Tuning an antibody against UPF0435 protein AUC31_05210

The target is UPF0435 protein AUC31_05210, from Bacillales: MDLSKQSPENVDFMIEEIKTKLRMVNVDAMKAEHFNTSEYEDLREIYEMVKNRDNFSPNEMQAIASELGSLRK

The starting antibody Fv, with heavy (HC) and light (LC) chains each numbered sequentially: VH: QVQLVQSGAEVKKPGSSVKVSCKASGGISNSDIVSWVRQAPGQGLEWMGWIRTDDGTTNYAQKFQGRVIITADESSNTAYMELNSLKSEDTAVYYCAKRGFEYIGGGIPSYIRGFAIWGQGTMVTVSS VL: DIVLTQTPLSLPVSLGDQASISCRSSQSLDPRKAIERLHWYLQKPGQSPKLLIYKASNRASGVPDRFSGSGSGTDFTLKISRVEAEDLGVYFCSQSLENARYTFGAGTKLELK

Modelled complex:
């Protein structure tokens, strides 16, 4: 996946990878259409942090989900 | 634990170019955005641009568009800032800086859009 | 682009005084985004800037609780309840913008009378 190019497909990919890493089950409102193009670089920062870790406590999962939510429209 | 170590001071003539390096150390290499910020003597901070080090994507401040070139070498965890057509007004300390997460109380991350990590600065003097 | 206006530019104090520094943005961002993107730095003489406050009011790791940030919309304030010698230097507000761009205020020099 070439994340250097901003695209709705790349946004969906990053969101789904974050959901998977955090084992999130109730995130129907987390789709590419809910993010501005101007938030792409901030979203990618969260993705890169999450993909490099294997373990998250429930508090960490909640905090990361909150940060992700702060990037929505 | 990430530390940013910059190359040493430079003295340059007007019209020339300077290239400053910024190496990330401390055991973590990542695809973070690295920004460059400069400060003329006795003046404030001025954001110049950023690079995402893994894929080379850049974004430059309008003031520096056309004169600044920011590059990276992912294998050495080093970013570079090149400023061309130097003028006396370009005399400044040049910093690299990174965004980060703050881990508060039991490892709770908070995404910090501010520069949590700074290099030590590189003085560039432009004089005839 | 967004302009951040800091006042005052110079703030002479005695040790133990309260200090208050204002940062005003030229544009009103979405209130939630404005708060999330307002930062404060301290630059001590001869040193790199250090992050002091993020998200308008959160102290960075190791920052004493005598520092507090507040504000919303276009108006933000940094307060120091009891100035100590180690607090002297130049304070900058900064706003992170869309596409991970940045702007800085001109700075406020906190100095002894």
């Amino acid at each position: 996946m070439d994340l250097s190019k901003q695209s709705p497909e790349n946004v969906d990919f990053m969101i789904e990878e974050i959901k998977t890493k955090l084992r999130m089950v109730n995130v129907d409102a987390m789709k590419a259409e809910h993010f501005n193009t101007s938030e792409y670089e901030d979203l990618r920062e969260i993705y890169e942090m999450v993909k490099n870790r294997d373990n998250f406590s429930p508090n960490e999962m909640q905090a990361i989900a909150s940060e992700l939510g702060s990037l929505r429209k | 634990q990430v530390q940013l170590v910059q190359s040493g001071a430079e003295v340059k003539k007007p019209g020339s170019s300077v290239k400053v390096s910024c190496k990330a150390s401390g055991g973590i290499s990542n695809s973070d955005i690295v920004s460059w910020v400069r400060q003329a003597p006795g003046q404030g901070l001025e954001w110049m641009g950023w690079i995402r080090t893994d894929d080379g994507t850049t974004n430059y401040a309008q003031k520096f568009q056309g004169r600044v070139i920011i590059t990276a070498d992912e294998s050495s965890n080093t970013a570079y800032m090149e400023l061309n057509s130097l003028k006396s007004e370009d005399t400044a300390v040049y910093y690299c800086a990174k965004r980060g997460f703050e881990y508060i109380g039991g490892g709770i991350p908070s995404y910090i859009r501010g520069f949590a990590i700074w290099g030590q600065g590189t003085m560039v003097t432009v004089s005839s | 682009d967004i302009v951040l206006t800091q006042t005052p530019l110079s703030l002479p104090v005695s040790l133990g005084d309260q200090a208050s520094i204002s940062c005003r943005s030229s544009q009103s961002l979405d209130p939630r985004k404005a708060i999330e993107r307002l930062h404060w730095y301290l630059q001590k003489p001869g040193q790199s800037p250090k992050l002091l406050i993020y998200k308008a009011s959160n102290r960075a790791s190791g920052v004493p609780d005598r520092f507090s940030g507040s504000g919303s919309g276009t108006d933000f304030t940094l307060k120091i309840s009891r100035v100590e010698a180690e607090d002297l230097g130049v304070y900058f507000c900064s706003q992170s913008l869309e596409n991970a761009r940045y702007t800085f205020g001109a700075g406020t020099k906190l100095e002894l009378k």

Every structure here is a computed model, and every binding outcome a prediction rather than a measurement.

Round one puts valine in place of HC Phe101, which rests against target Ile46 and Met49, and glycine in place of LC Arg32, which hydrogen-bonds to the target's Arg72 backbone. Predicted binding deteriorates, so the starting design remains the incumbent. Neither smaller residue keeps a steady contact, and either loss could be responsible.

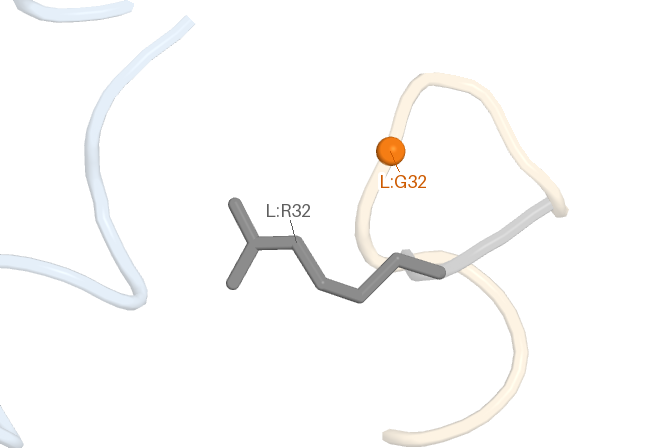
Glycine in place of LC Arg32, with no target residue near enough to draw; close-ups show old side chains gray, new ones orange and target residues blue. These views use one predicted model apiece and draw its polar contacts as dashes; a bond that most other predictions lack is treated as absent in the text.

Round two tries glutamate in place of HC Tyr103, which grazes target Met49 and Arg53, and arginine in place of HC Pro109, which sits against target Glu60, Ala63 and Ile64. The model expects binding to fall. Glu103 finds no lasting partner and Arg109 only brushes Met49. New contacts nearby apparently cannot replace proline's compact fit.

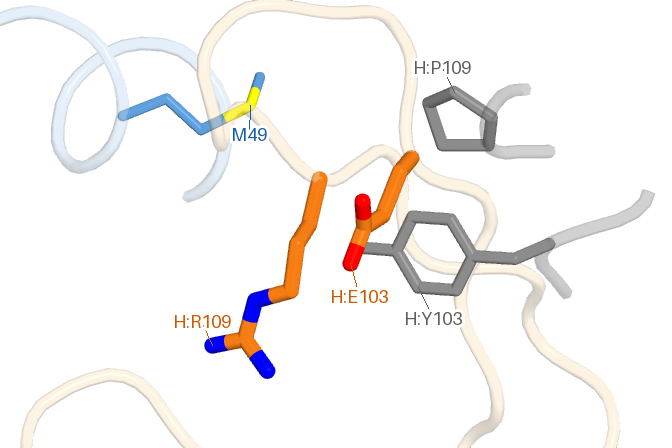
Glutamate in place of HC Tyr103 and arginine in place of HC Pro109, with target Met49.

Round three tests lysine in place of LC Arg37, which forms salt bridges with target Glu39 and Asp42. Predicted affinity holds steady, and the incumbent stays. Lysine bridges only Glu39, but HC Arg113 gains a bridge to target Glu67, perhaps compensating.

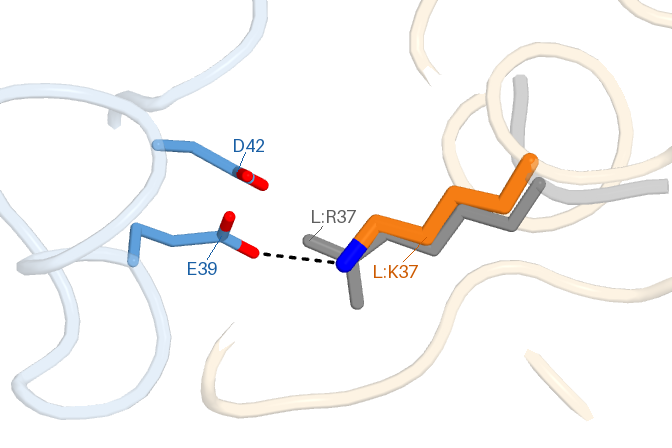
Lysine in place of LC Arg37, with target Glu39 and Asp42.

Round four brings glycine in place of HC Asp55, which touches target Ser4 and bridges Arg44, and histidine in place of HC Arg113, which bridges target Asp42. Together they make for a worse predicted binder. The modeled pose is too uncertain to read, though giving up both charges is a plausible cause.

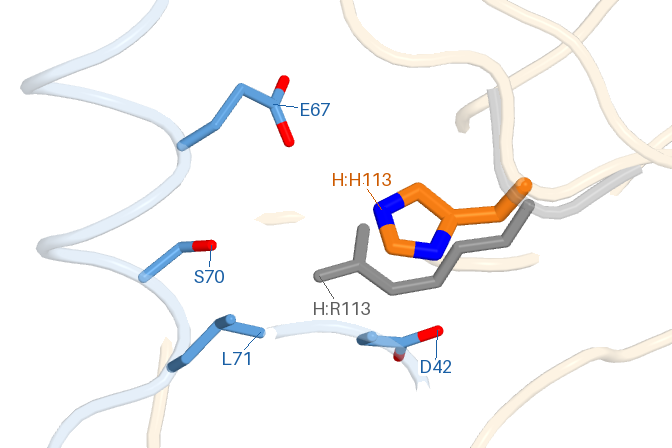
Histidine in place of HC Arg113, with target Asp42, Glu67, Ser70 and Leu71.

Round five puts asparagine in place of HC Asp32, whose negative charge lies near target Glu45. Predicted binding improves, making this the incumbent. Asn32 only skims Glu45 and Glu48, while HC Ser31 and Ile33 now engage Glu45. The likely benefit is relief of repulsion, since asparagine keeps aspartate's shape without its charge.

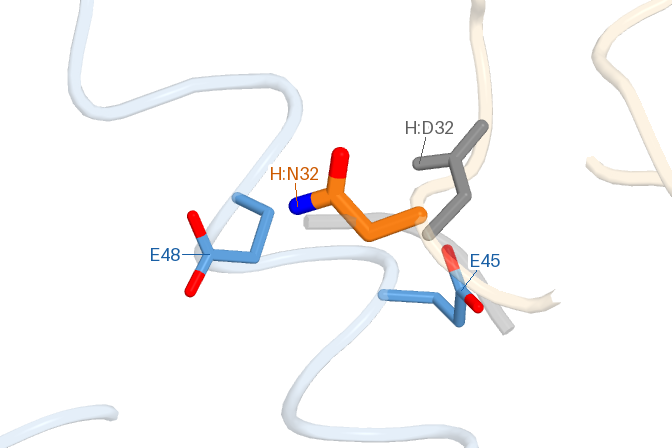
Asparagine in place of HC Asp32, with target Glu45 and Glu48.

Round six tries arginine in place of HC Tyr111, which hydrogen-bonds to target Asp42 and lies against Asp42, Glu45 and Glu67, plus tyrosine in place of LC Lys55, which bridges target Glu67. The model expects binding to drop. Both newcomers merely graze Glu67, suggesting that a positive charge near acids is no automatic substitute for a fitted ring and an existing bridge.

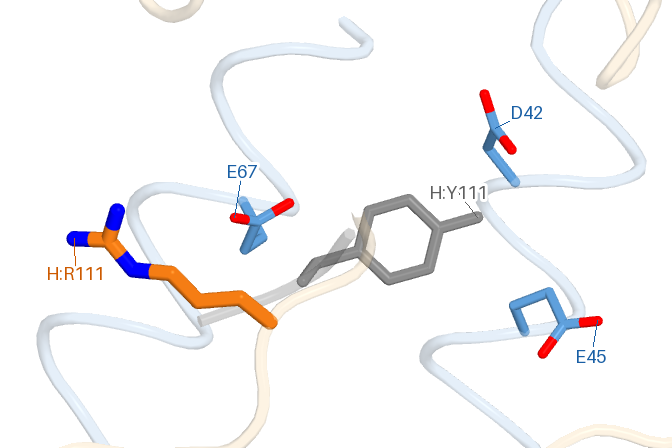
Arginine in place of HC Tyr111, with target Asp42, Glu45 and Glu67.

Round seven pairs glutamine in place of HC Arg52, which bridges target Glu41 and Glu45 while lying against the like-charged Arg44, with phenylalanine in place of HC Tyr111, Asp42's hydrogen-bond partner. Computed affinity holds about level, and neither change is kept. Gln52 hydrogen-bonds to Glu41, while Phe111 settles against target Ile46, Met49, Ile64 and Glu67. Hydrophobic packing may offset the lost bridges.

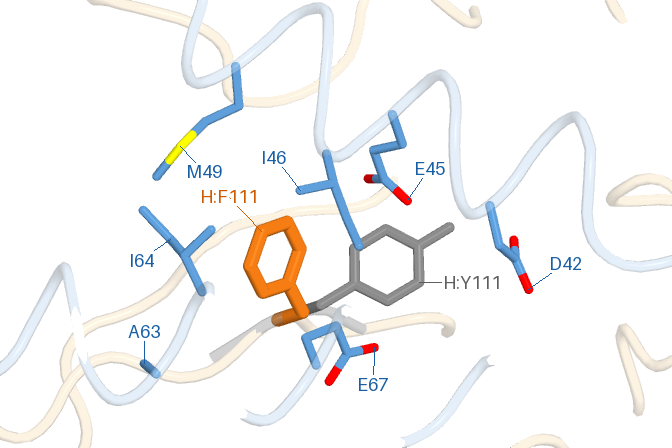
Phenylalanine in place of HC Tyr111, with target Asp42, Ile46, Met49, Ile64 and Glu67.

Round eight tests methionine in place of the same bridging HC Arg52, and aspartate in place of HC Ser110, which brushes target Glu67. The pair makes for a weaker binder in the model. Met52 retains only the packing against Arg44, and Asp110 barely reaches target Ala63. Lost bridges and added negative charge near an acidic surface could both hurt.

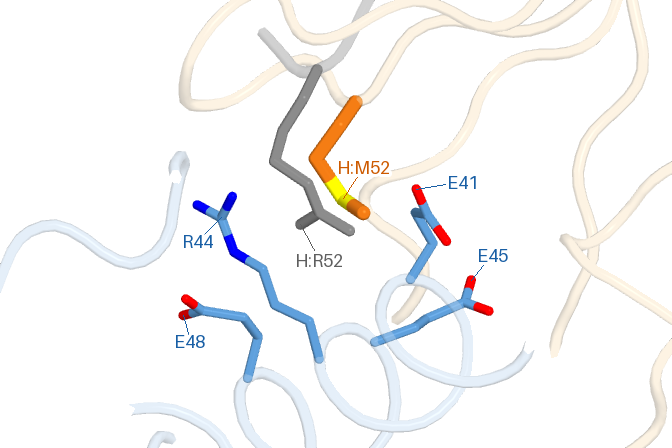
Methionine in place of HC Arg52, with target Glu41, Arg44, Glu45 and Glu48.

Round nine puts arginine in place of HC Asn32, which skims target Glu45 and Glu48, and leucine in place of HC Tyr111, which lies against target Asp42, Glu45 and Glu67. Predicted binding remains comparable, and the incumbent stands. Arg32 forms no bridge, while Leu111 touches Asp42 and bonds to Glu67 through its backbone. Avoiding negative charge at position 32 may matter more than adding positive charge.

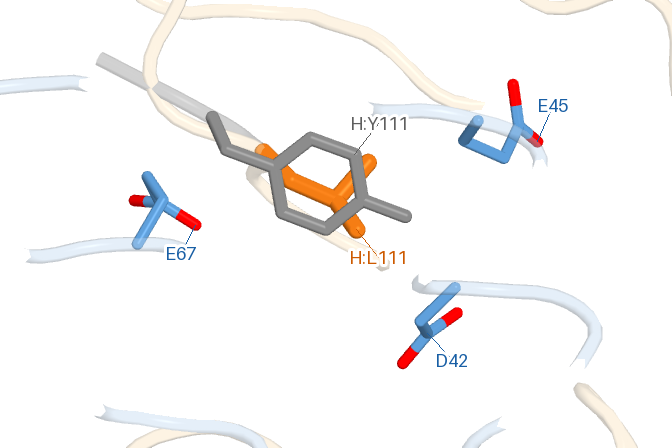
Leucine in place of HC Tyr111, with target Asp42, Glu45 and Glu67.

Round ten tries isoleucine in place of HC Asn30, which just reaches target Glu45. The model expects binding to fall. Ile30 has no steady contact, and neighboring HC Ser31 loses its hydrogen bond to Glu45, so the branched side chain may unsettle the loop.

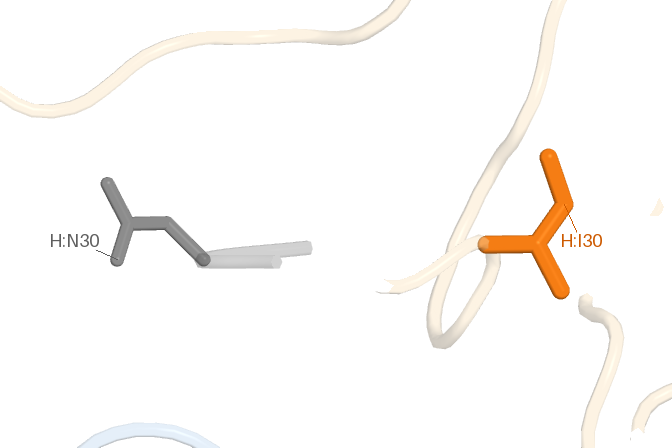
Isoleucine in place of HC Asn30, with no target residue near enough to draw.

Round eleven brings glutamine in place of HC Asp55, which touches target Ser4 and bridges Arg44, and serine in place of LC Glu98, which rests on target Ser38. Predicted affinity goes down. Ser98 keeps that contact, and Gln55 hydrogen-bonds to Arg44 and the Ser4 backbone. Neutral bonds may be a poor trade for the salt bridge, though either change could contribute.

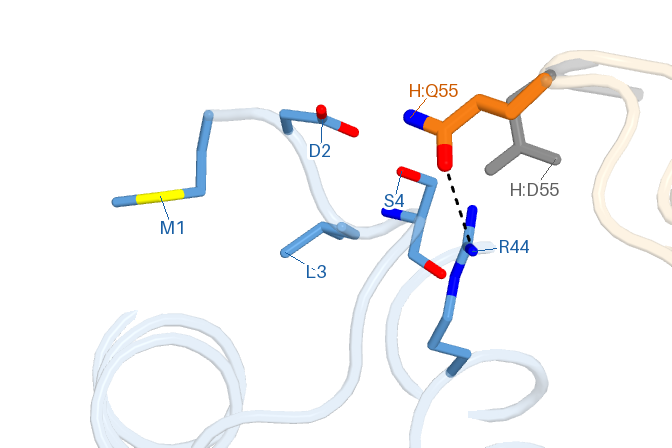
Glutamine in place of HC Asp55, with target Ser4 and Arg44.

Round twelve combines phenylalanine in place of HC Tyr111, still bonded to target Asp42, with glutamine in place of LC Ala100, which grazes target Glu41. This makes for a better predicted binder, and both changes enter the incumbent. Phe111 again meets target Ile46, Met49, Ile64 and Glu67, while Gln100 hydrogen-bonds to Glu45 and the Glu41 backbone. A nonpolar ring suits that largely hydrophobic patch and an amide suits the acids, but their contributions cannot be separated.

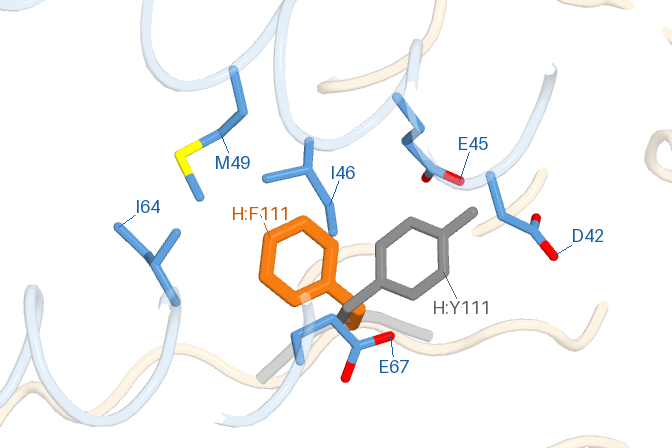
Phenylalanine in place of HC Tyr111, with target Ile46, Met49, Ile64 and Glu67.

Round thirteen puts valine in place of HC Trp50 and glycine in place of LC Asn99. Both original residues press against target Glu41, and Asn99 also shares a backbone hydrogen bond with target Ser38. Predicted binding deteriorates sharply, and the incumbent stays. Val50 loses steady contact and Gly99 hardly touches either residue, probably leaving this stretch of helix unsupported.

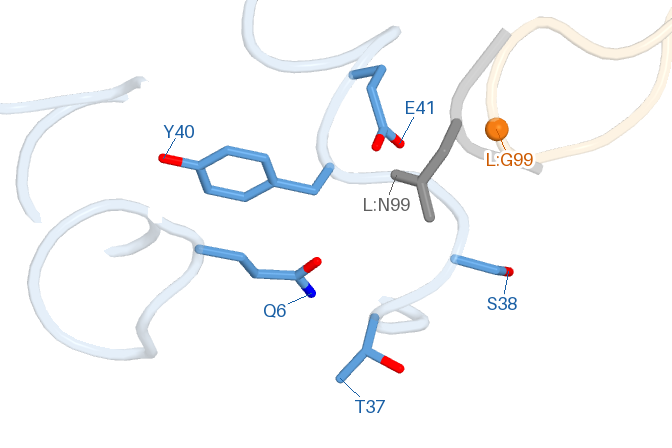
Glycine in place of LC Asn99, with target Thr37, Ser38, Tyr40 and Glu41.

Round fourteen tests asparagine in place of HC Asp55, the salt-bridge partner of target Arg44. The model expects binding to fall steeply. Asn55 only leans on target Ser4. With the shape nearly unchanged, the missing charge is the likely cause: the swap that helped beside a glutamate hurts beside an arginine.

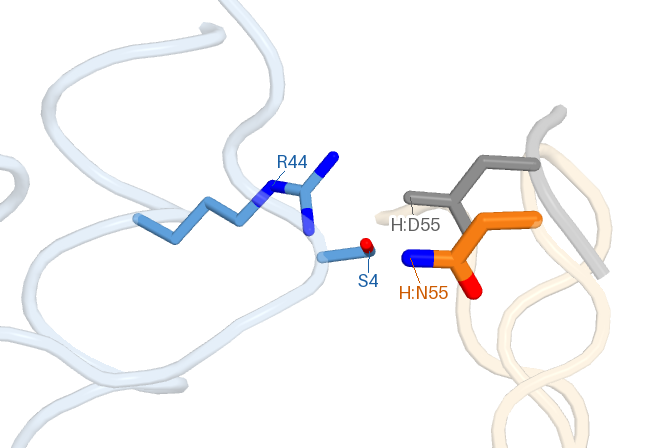
Asparagine in place of HC Asp55, with target Ser4 and Arg44.

Round fifteen tries phenylalanine in place of HC Tyr103, now hydrogen-bonded to target Arg53 and Glu60, and isoleucine in place of HC Phe111, which covers target Ile46, Met49, Ile64 and Glu67. Computed affinity goes down. Lacking the hydroxyl, Phe103 makes no steady contact, and Ile111 reaches only Ile46 and Glu67. Either loss could explain the decline.

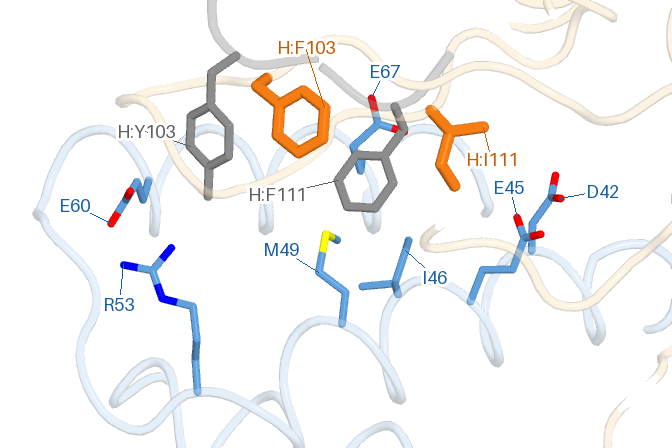
Phenylalanine in place of HC Tyr103 and isoleucine in place of HC Phe111, with target Ile46, Met49, Arg53 and Glu60.

Round sixteen pairs threonine in place of HC Ile28, which has no steady target contact, with lysine in place of LC Arg37, which bridges target Glu39 and Asp42. The result is a better predicted binder and the new incumbent. Thr28 also makes no steady contact and Lys37 keeps both bridges, so the contacts do not explain the gain.

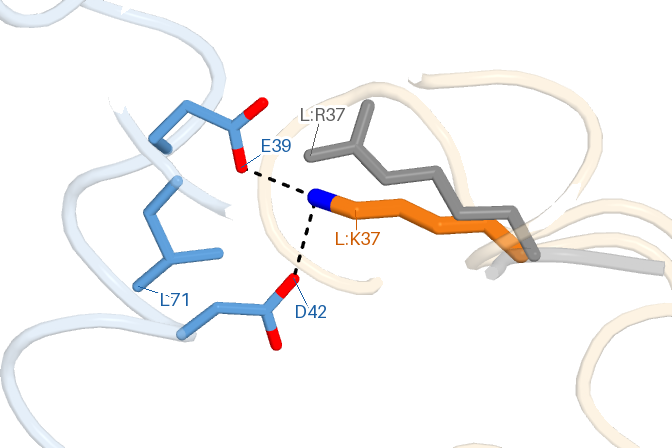
Lysine in place of LC Arg37, with target Glu39, Asp42 and Leu71.

Round seventeen puts arginine back in place of LC Lys37, which bridges target Glu39 and Asp42. Predicted binding deteriorates, so lysine stays. Arginine now bridges only Glu39. Lysine seems to fit better in this background, although it offered no advantage in round three.

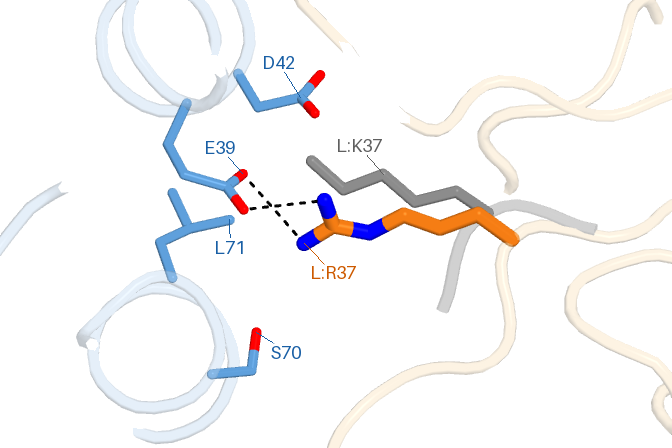
Arginine in place of LC Lys37, with target Glu39, Asp42, Ser70 and Leu71.

The best design comes from round sixteen and carries HC Thr28, Asn32 and Phe111 with LC Lys37 and Gln100. It is predicted to bind far better than the start, with moderate confidence in the modeled interface.

Its sequence: VH: QVQLVQSGAEVKKPGSSVKVSCKASGGTSNSNIVSWVRQAPGQGLEWMGWIRTDDGTTNYAQKFQGRVIITADESSNTAYMELNSLKSEDTAVYYCAKRGFEYIGGGIPSFIRGFAIWGQGTMVTVSS VL: DIVLTQTPLSLPVSLGDQASISCRSSQSLDPRKAIEKLHWYLQKPGQSPKLLIYKASNRASGVPDRFSGSGSGTDFTLKISRVEAEDLGVYFCSQSLENQRYTFGAGTKLELK

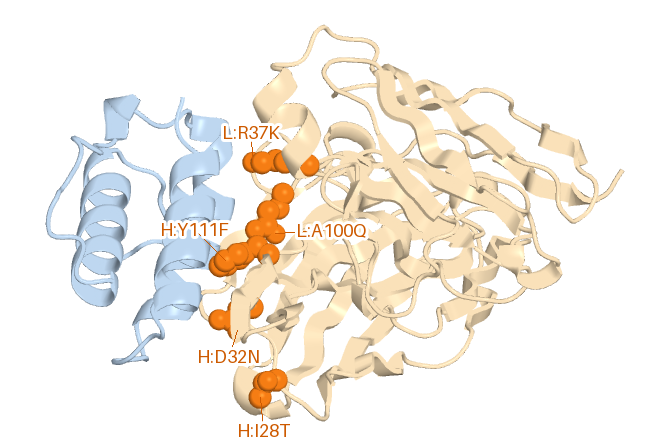
The final complex, target pale blue and binder pale orange, with side chains that differ from the start as orange spheres.

The predictions favor a binder that matches this target's charges locally. Positive side chains at HC 52, 99 and 113 and LC 33, 37 and 55 meet target Glu39, Glu41, Asp42, Glu45 and Glu67, while target Arg44 wants aspartate at HC 55. Hydrophobic rings at HC 101 and 111 cover the patch around target Ile46 and Met49, with compact HC Pro109 against Ala63 and HC Tyr103 offering its hydroxyl to Arg53 and Glu60. Around target Ser38 and Glu41, the models favor bulky HC Trp50 and the amides of LC Asn99 and Gln100, though much of this evidence comes from paired changes.

They argue against negative charge at HC 32, isoleucine at HC 30, shrinking the well-packed side chains and, most clearly, neutralizing HC Asp55.